Side-chain replacements in a minibinder against YoeB

The target was the bacterial endoribonuclease YoeB.

Target sequence: MLKLTWTENALKDLDWWQQNDIKMLKKIIQICLEICKNPTTGLGKPEPLKFELQGYWSRRINQEHRIIYAFDENQVTITQCRFHYHK

Starting binder sequence: MNEEDVRKLEKAVKEGLTVLFFTPDGEPVELIVDKEKGTMTAIFKGIEMIFAAKNYKVFMYVFLN

This is the structural model for those sequences.
């Protein structure tokens, strides 16, 4: 059974979405479920990240926001679900 | 929003219960609350999703709304 987990930073982002845009929260969770099914293909233009984030992936939520994640055969970890990653 | 489901969720979070819910589409989602760790786990379509129990409204809006 695949696990979907969240870093502390990602949980803070979820709190923000819960308080500010509940429709976006539902879209984020839907994308996370799609990540669990197909980590490298599907919704949001999945892209592998480079340099200091090599091993992480990005999916678009919209023009402003991304989901940043890593995965292995047992789990998906969401590290961020608000803003772009700049570093 | 189904008031009975909201009451069940709030009780489960408060008491640390394991409870079965159904989404509006009729799909099962199991909720496991661990008061000691302060976590809640939603099991949905074979995926185990782990949240902080203080974020129980995420569960409510995603699965019960």
């Amino acid at each position: 059974m695949l696990k979907l987990t969240w870093t502390e930073n990602a949980l803070k982002d979820l709190d923000w979405w819960q308080q500010n845009d509940i429709k976006m929260l539902k879209k984020i969770i839907q994308i996370c479920l799609e990540i669990c099914k197909n980590p490298t293909t599907g919704l949001g233009k999945p892209e592998p990240l480079k340099f200091e984030l090599q091993g992480y992936w990005s999916r678009r939520i919209n023009q402003e926001h991304r989901i940043i994640y890593a995965f292995d055969e047992n789990q998906v970890t969401i590290t961020q679900c608000r803003f772009h990653y700049h570093k | 929003m189904n008031e009975e489901d909201v009451r069940k969720l709030e009780k489960a979070v408060k008491e640390g219960l394991t409870v079965l819910f159904f989404t509006p589409d009729g799909e099962p989602v199991e909720l496991i609350v661990d008061k000691e760790k302060g976590t809640m786990t939603a099991i949905f379509k074979g995926i185990e999703m782990i949240f902080a129990a203080k974020n129980y409204k995420v569960f409510m809006y995603v699965f019960l709304n």

All structures, and all gains, losses and ties described here, were computed rather than measured.

Step 1 made two replacements, Ile47→Met and Lys54→Arg, in the starting binder, which served as the first reference. Ile47, on the fourth strand, lay against the target's Leu33 and Cys36, while loop residue Lys54 grazed its Asp15. The variant ranked worse and was dropped. It could not be placed reliably on YoeB. Flexible methionine may have fitted less well than branched isoleucine, but the two replacements could not be separated.

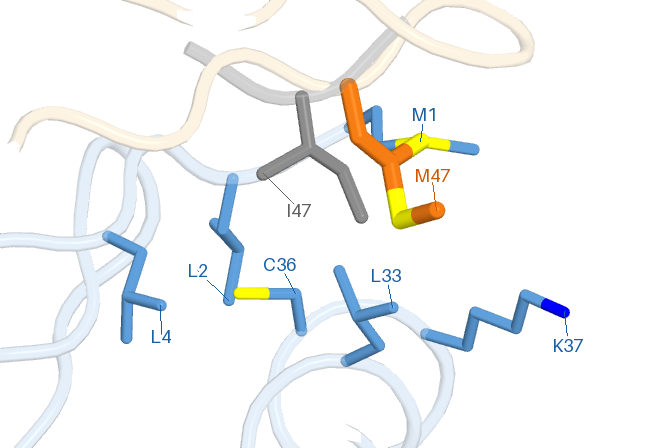
Ile47→Met near target Leu4, Leu33 and Cys36, with the old side chain gray, the new one orange and target residues blue. In every panel, a dashed line is a polar contact in that particular model; a bond that most other predictions lack is treated as absent in the text.

Step 2 combined Gly46→Tyr and Glu48→Phe. Gly46, in a loop, brushed target Met1 and Leu2. Glu48, on the fourth strand, touched target Met1 and Lys3 and formed backbone hydrogen bonds with Leu2 and Leu4. Predicted affinity was far lower than that of the reference. No dependable complex emerged; the aromatic rings may have disturbed the pairing of the two backbones.

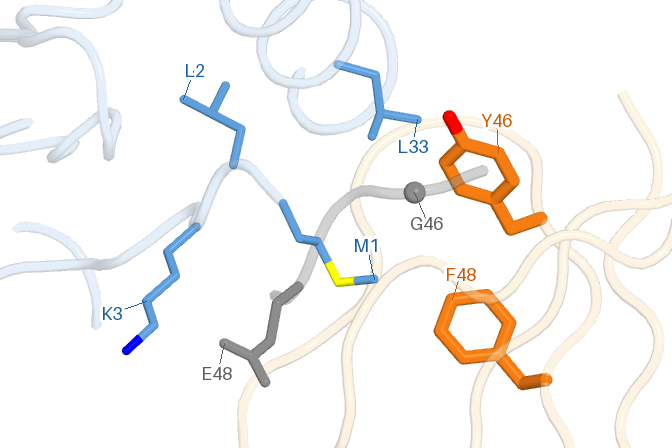
Gly46→Tyr and Glu48→Phe, laid onto the reference pose, with target Met1, Leu2 and Lys3.

Step 3 tried Lys37→Ala in a binder loop, where the lysine had no lasting contact with YoeB. The ranking hardly moved, and the reference stayed. Alanine made no steady contact either. Elsewhere, binder Tyr61 gained contact with target Gln18, and binder Val58 lost it with target Leu25.

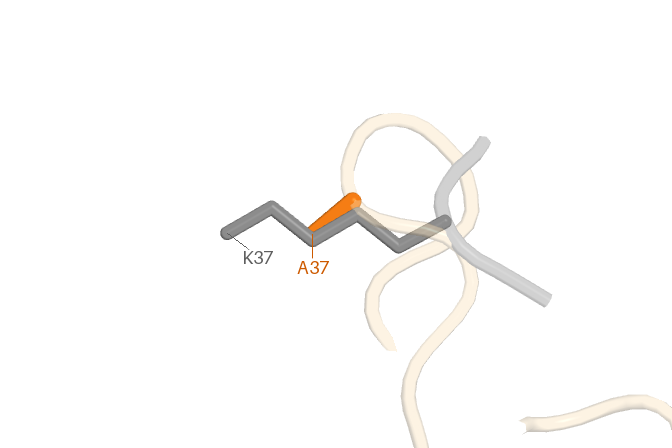
The binder's Lys37→Ala, with no target residue near enough to draw.

Step 4 introduced Phe44→Tyr on the third strand, where phenylalanine only skimmed target Leu33. Predicted affinity was about the same, so Phe44 remained. Tyrosine rested more fully on Leu33, but this extra contact apparently counted for little.

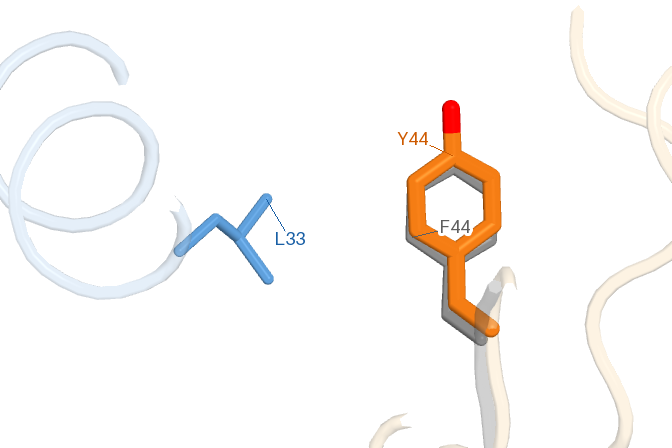
Phe44→Tyr beside target Leu33.

In step 5, Ile50→Glu altered a fourth-strand residue whose backbone was hydrogen-bonded to that of target Leu4. The variant ranked about level with the reference and was not kept. Glutamate only grazed target Leu4 and Trp6, and binder Glu48 and Phe51 lost contact with target Lys3 and Leu14, respectively. The contacts did not explain why this cost so little.

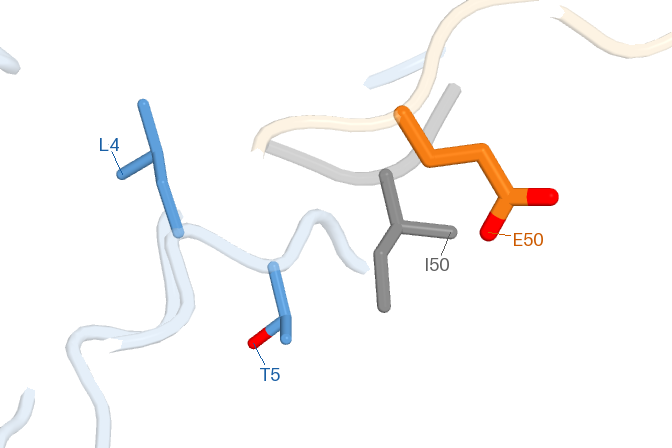
Ile50→Glu beside target Leu4 and Thr5.

Step 6 made Phe44→Pro, removing the ring that lightly touched target Leu33. Predicted affinity was lower, and the reference stood. No binding arrangement was predicted with confidence. Since tyrosine had been tolerated, the likely cause was proline's effect on the strand: it lacks a backbone amide hydrogen and restricts the chain's shape.

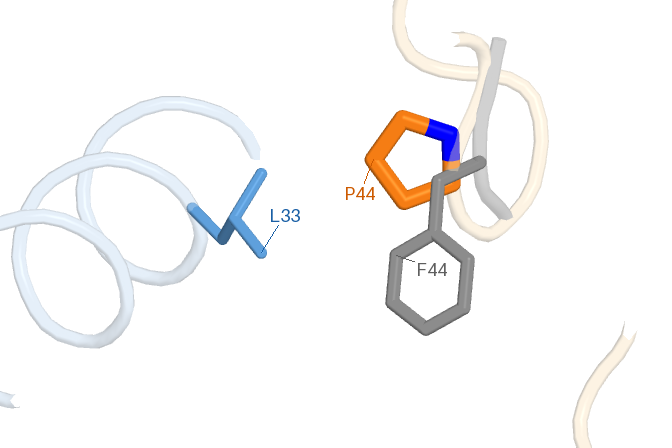
Phe44→Pro beside target Leu33.

Step 7 placed Ile50→Tyr where the binder's backbone paired with target Leu4. This left the ranking essentially unchanged, and isoleucine stayed. Tyrosine kept the backbone bond and leaned on target Thr5, while binder Asn55 lost its hydrogen bond to target Asp15. Together with step 5, this suggested a position tolerant of very different side chains.

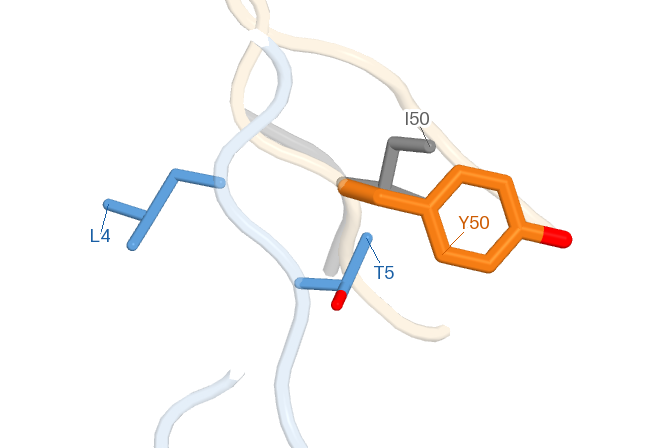
Ile50→Tyr beside target Leu4 and Thr5.

Step 8 made Tyr61→Arg in the binder's second helix, where tyrosine lay against target Ile22. The variant ranked far better and became the reference. Arginine reached both Ile22 and Leu25, perhaps because its flexible hydrocarbon stem fitted this helical surface better than a rigid ring. Binder Val58 gained contact with target Leu14 and Gln18, and binder Ile50 with target Thr5, although hydrogen bonds to target Asp15 and Lys26 were lost.

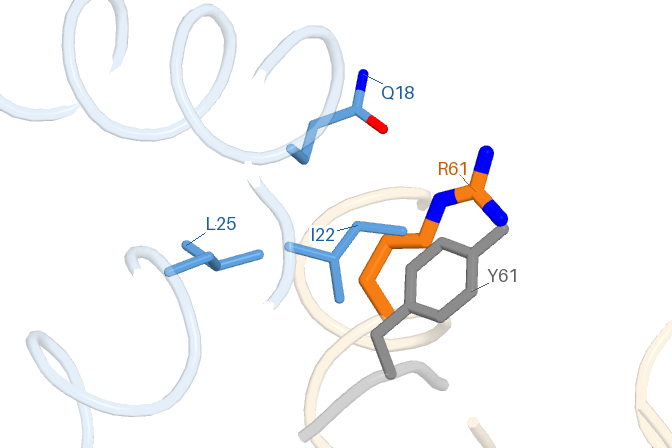
Tyr61→Arg among target Gln18, Ile22 and Leu25.

Step 9 paired Gly46→Ile with Glu48→Leu. The glycine skimmed target Met1 and Leu2, and the glutamate ran alongside target Met1 through Leu4. Predicted affinity was far lower, and neither replacement was retained. The binder's placement became uncertain. As in step 2, the loop may have needed glycine's flexibility, the strand its glutamate, or both.

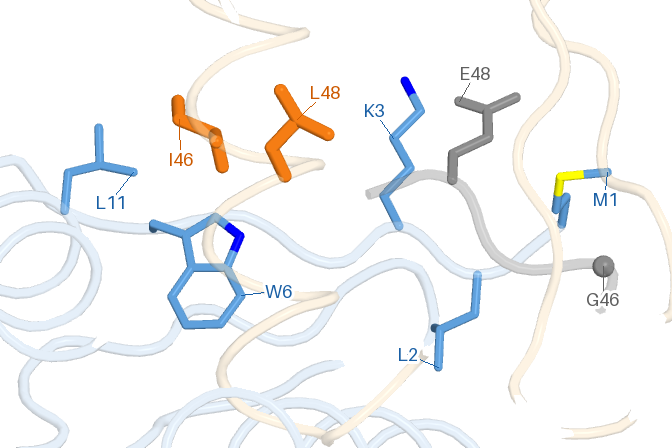
Gly46→Ile and Glu48→Leu, laid onto the reference pose, with target Met1, Leu2 and Lys3.

Step 10 combined Val6→Leu and Arg61→Tyr. Val6, in the first helix, had no regular contact with YoeB, whereas Arg61 touched target Ile22 and Leu25. The pair ranked far worse and was discarded. Leu6 stayed off the interface, and tyrosine met target Gln18 and Ile22 but missed Leu25. Binder Val58 and Val62 also lost contact with target Leu14 and Leu25, respectively. Step 8 pointed to tyrosine as the likely cause, though Leu6 could have contributed.

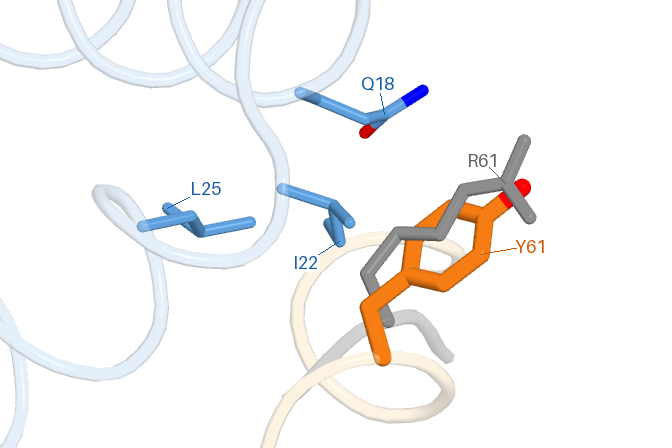
Arg61→Tyr among target Gln18, Ile22 and Leu25.

In step 11, Ile47→Ser and Glu48→Leu changed the residue covering target Leu33 and Cys36, together with its neighbor, whose backbone bonded to target Leu2 and Leu4. The reference held, since predicted affinity was far lower. No trustworthy complex was obtained. Small, polar serine would probably cover a hydrophobic patch poorly, but its effect was not isolated.

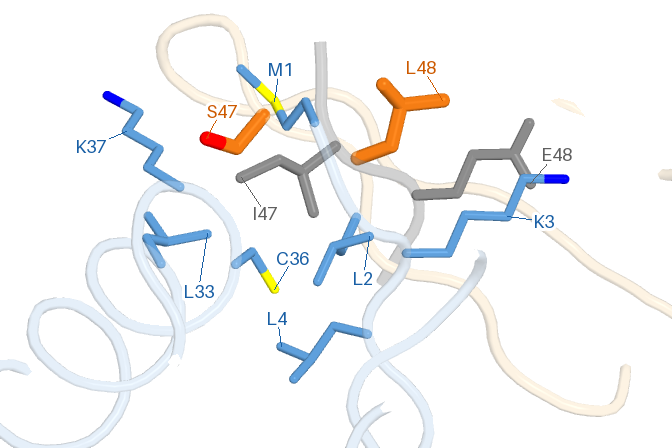
Ile47→Ser and Glu48→Leu with target Met1, Lys3, Leu33 and Cys36.

Step 12 made Ile47→Trp and Glu48→Tyr at the same sites, which faced target Leu33 and Cys36 and the target's first residues. This variant ranked far worse and was set aside. Its position on YoeB was unresolved. Large rings may have crowded the site; with methionine and serine also appearing in poorer variants, position 47 possibly needed isoleucine's particular shape.

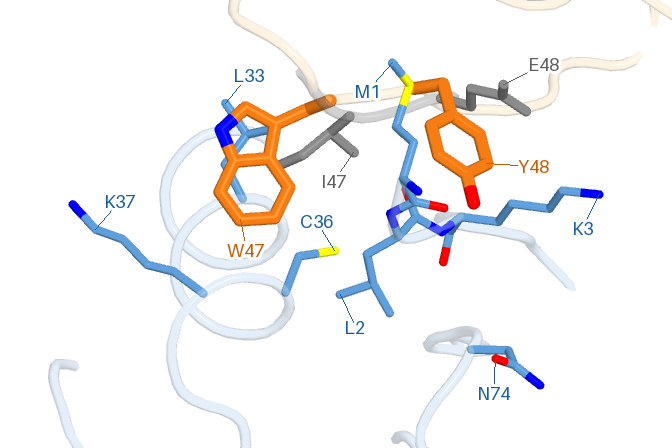
Ile47→Trp and Glu48→Tyr, laid onto the reference pose, with target Met1, Lys3, Leu33 and Cys36.

Step 13 introduced Lys45→Gln in a binder loop. The lysine had no persistent target contact in the reference, although it had sat near target Lys37 in the starting design. Predicted affinity was higher, making this the new reference. Glutamine lightly touched target Leu33 and Lys37, binder Ile50 reached target Lys3, and binder Asn65 regained its backbone hydrogen bond to target Lys26. Removing a positive charge may have eased repulsion from target Lys37.

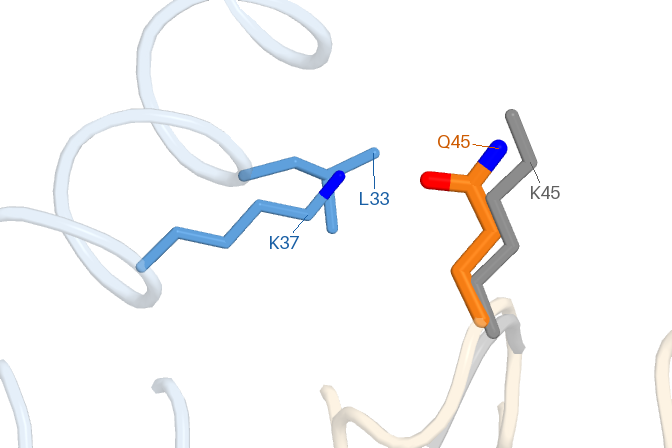
Lys45→Gln beside target Leu33 and Lys37.

Step 14 joined Met49→Ile with Arg61→Thr. Met49, on the fourth strand, contacted target Leu4, Ile29 and Leu33, and Arg61 lay on target Ile22 and Leu25. The variant ranked better, and both replacements entered the reference. Ile49 kept Leu4 and Leu33 but lost Ile29. Thr61 kept both of arginine's partners and added a hydrogen bond to target Gln18. That bond, or isoleucine's preference for strands, could have helped, but neither replacement was tested alone.

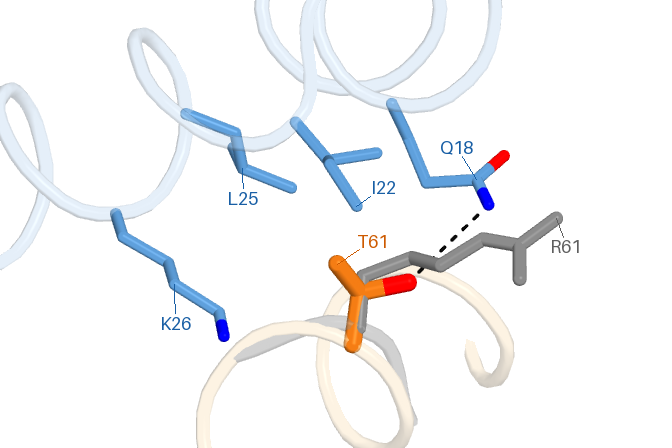
Arg61→Thr among target Gln18, Ile22, Leu25 and Lys26.

Step 15 tried Leu20→Lys on the binder's first strand, where leucine made no sustained contact with YoeB. Predicted affinity scarcely changed, and Leu20 was retained. Lysine did not engage the target either, which probably explained the tie.

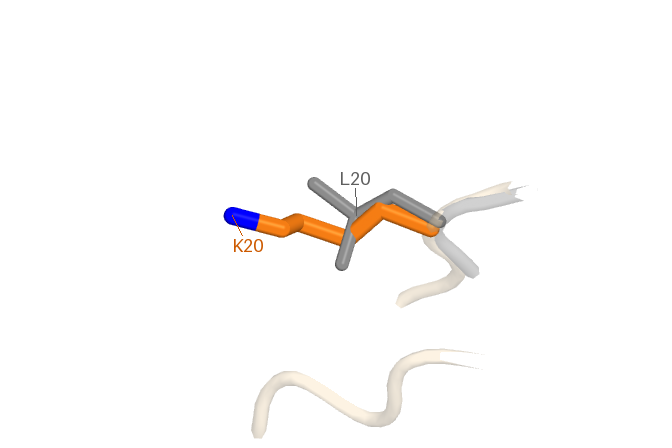
Leu20→Lys, with no target residue near enough to draw.

Step 16 made Thr61→Tyr, replacing the residue that bonded to target Gln18 and touched Ile22 and Leu25. It ranked far worse, so threonine stayed. Tyrosine contacted only Ile22, while binder Phe51 lost target Leu14 and binder Val58 lost its packing against target Gln18. In line with steps 8 and 10, the ring seemed to keep the helix from settling closely.

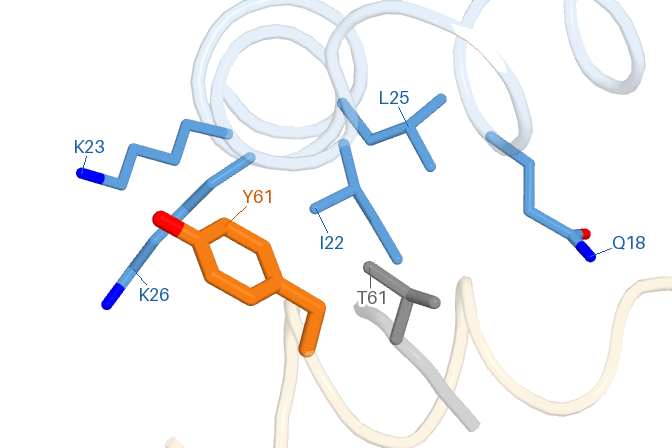
Thr61→Tyr among target Gln18, Ile22 and Leu25.

The best design overall came from step 14. It carried Lys45→Gln, Met49→Ile and Tyr61→Thr, ranked far better than the start, and had a confidently predicted interface.

Final binder sequence: MNEEDVRKLEKAVKEGLTVLFFTPDGEPVELIVDKEKGTMTAIFQGIEIIFAAKNYKVFMTVFLN

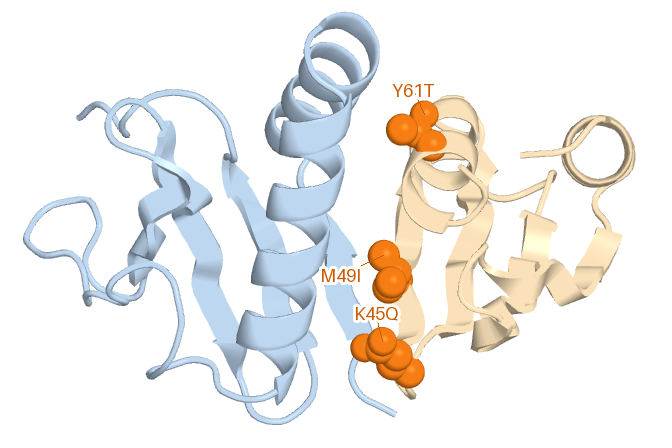
The final complex, with YoeB pale blue, the binder pale orange and side chains differing from the start as orange spheres.

The predictions favored a binder that met YoeB with a strand and a helix. On the strand, positions 48 and 50 paired their backbones with target Leu2 and Leu4, and position 50 accepted varied side chains. Hydrophobic Ile47, Ile49 and Phe51 covered target Leu4, Trp6, Leu14, Leu33 and Cys36. On the helix, compact Val58 and Val62 covered target Leu14, Leu25 and Ile29, while polar Asn55 and the backbone of Asn65 bonded to target Asp15 and Lys26 at either end. Position 61 did best with threonine or arginine, which reached both target Ile22 and Leu25, and position 45 with neutral glutamine.

The predictions disfavored tyrosine at binder position 61, proline at 44 and lysine at 45. They also favored leaving Gly46, Ile47 and Glu48 intact, although these were only ever changed in double replacements.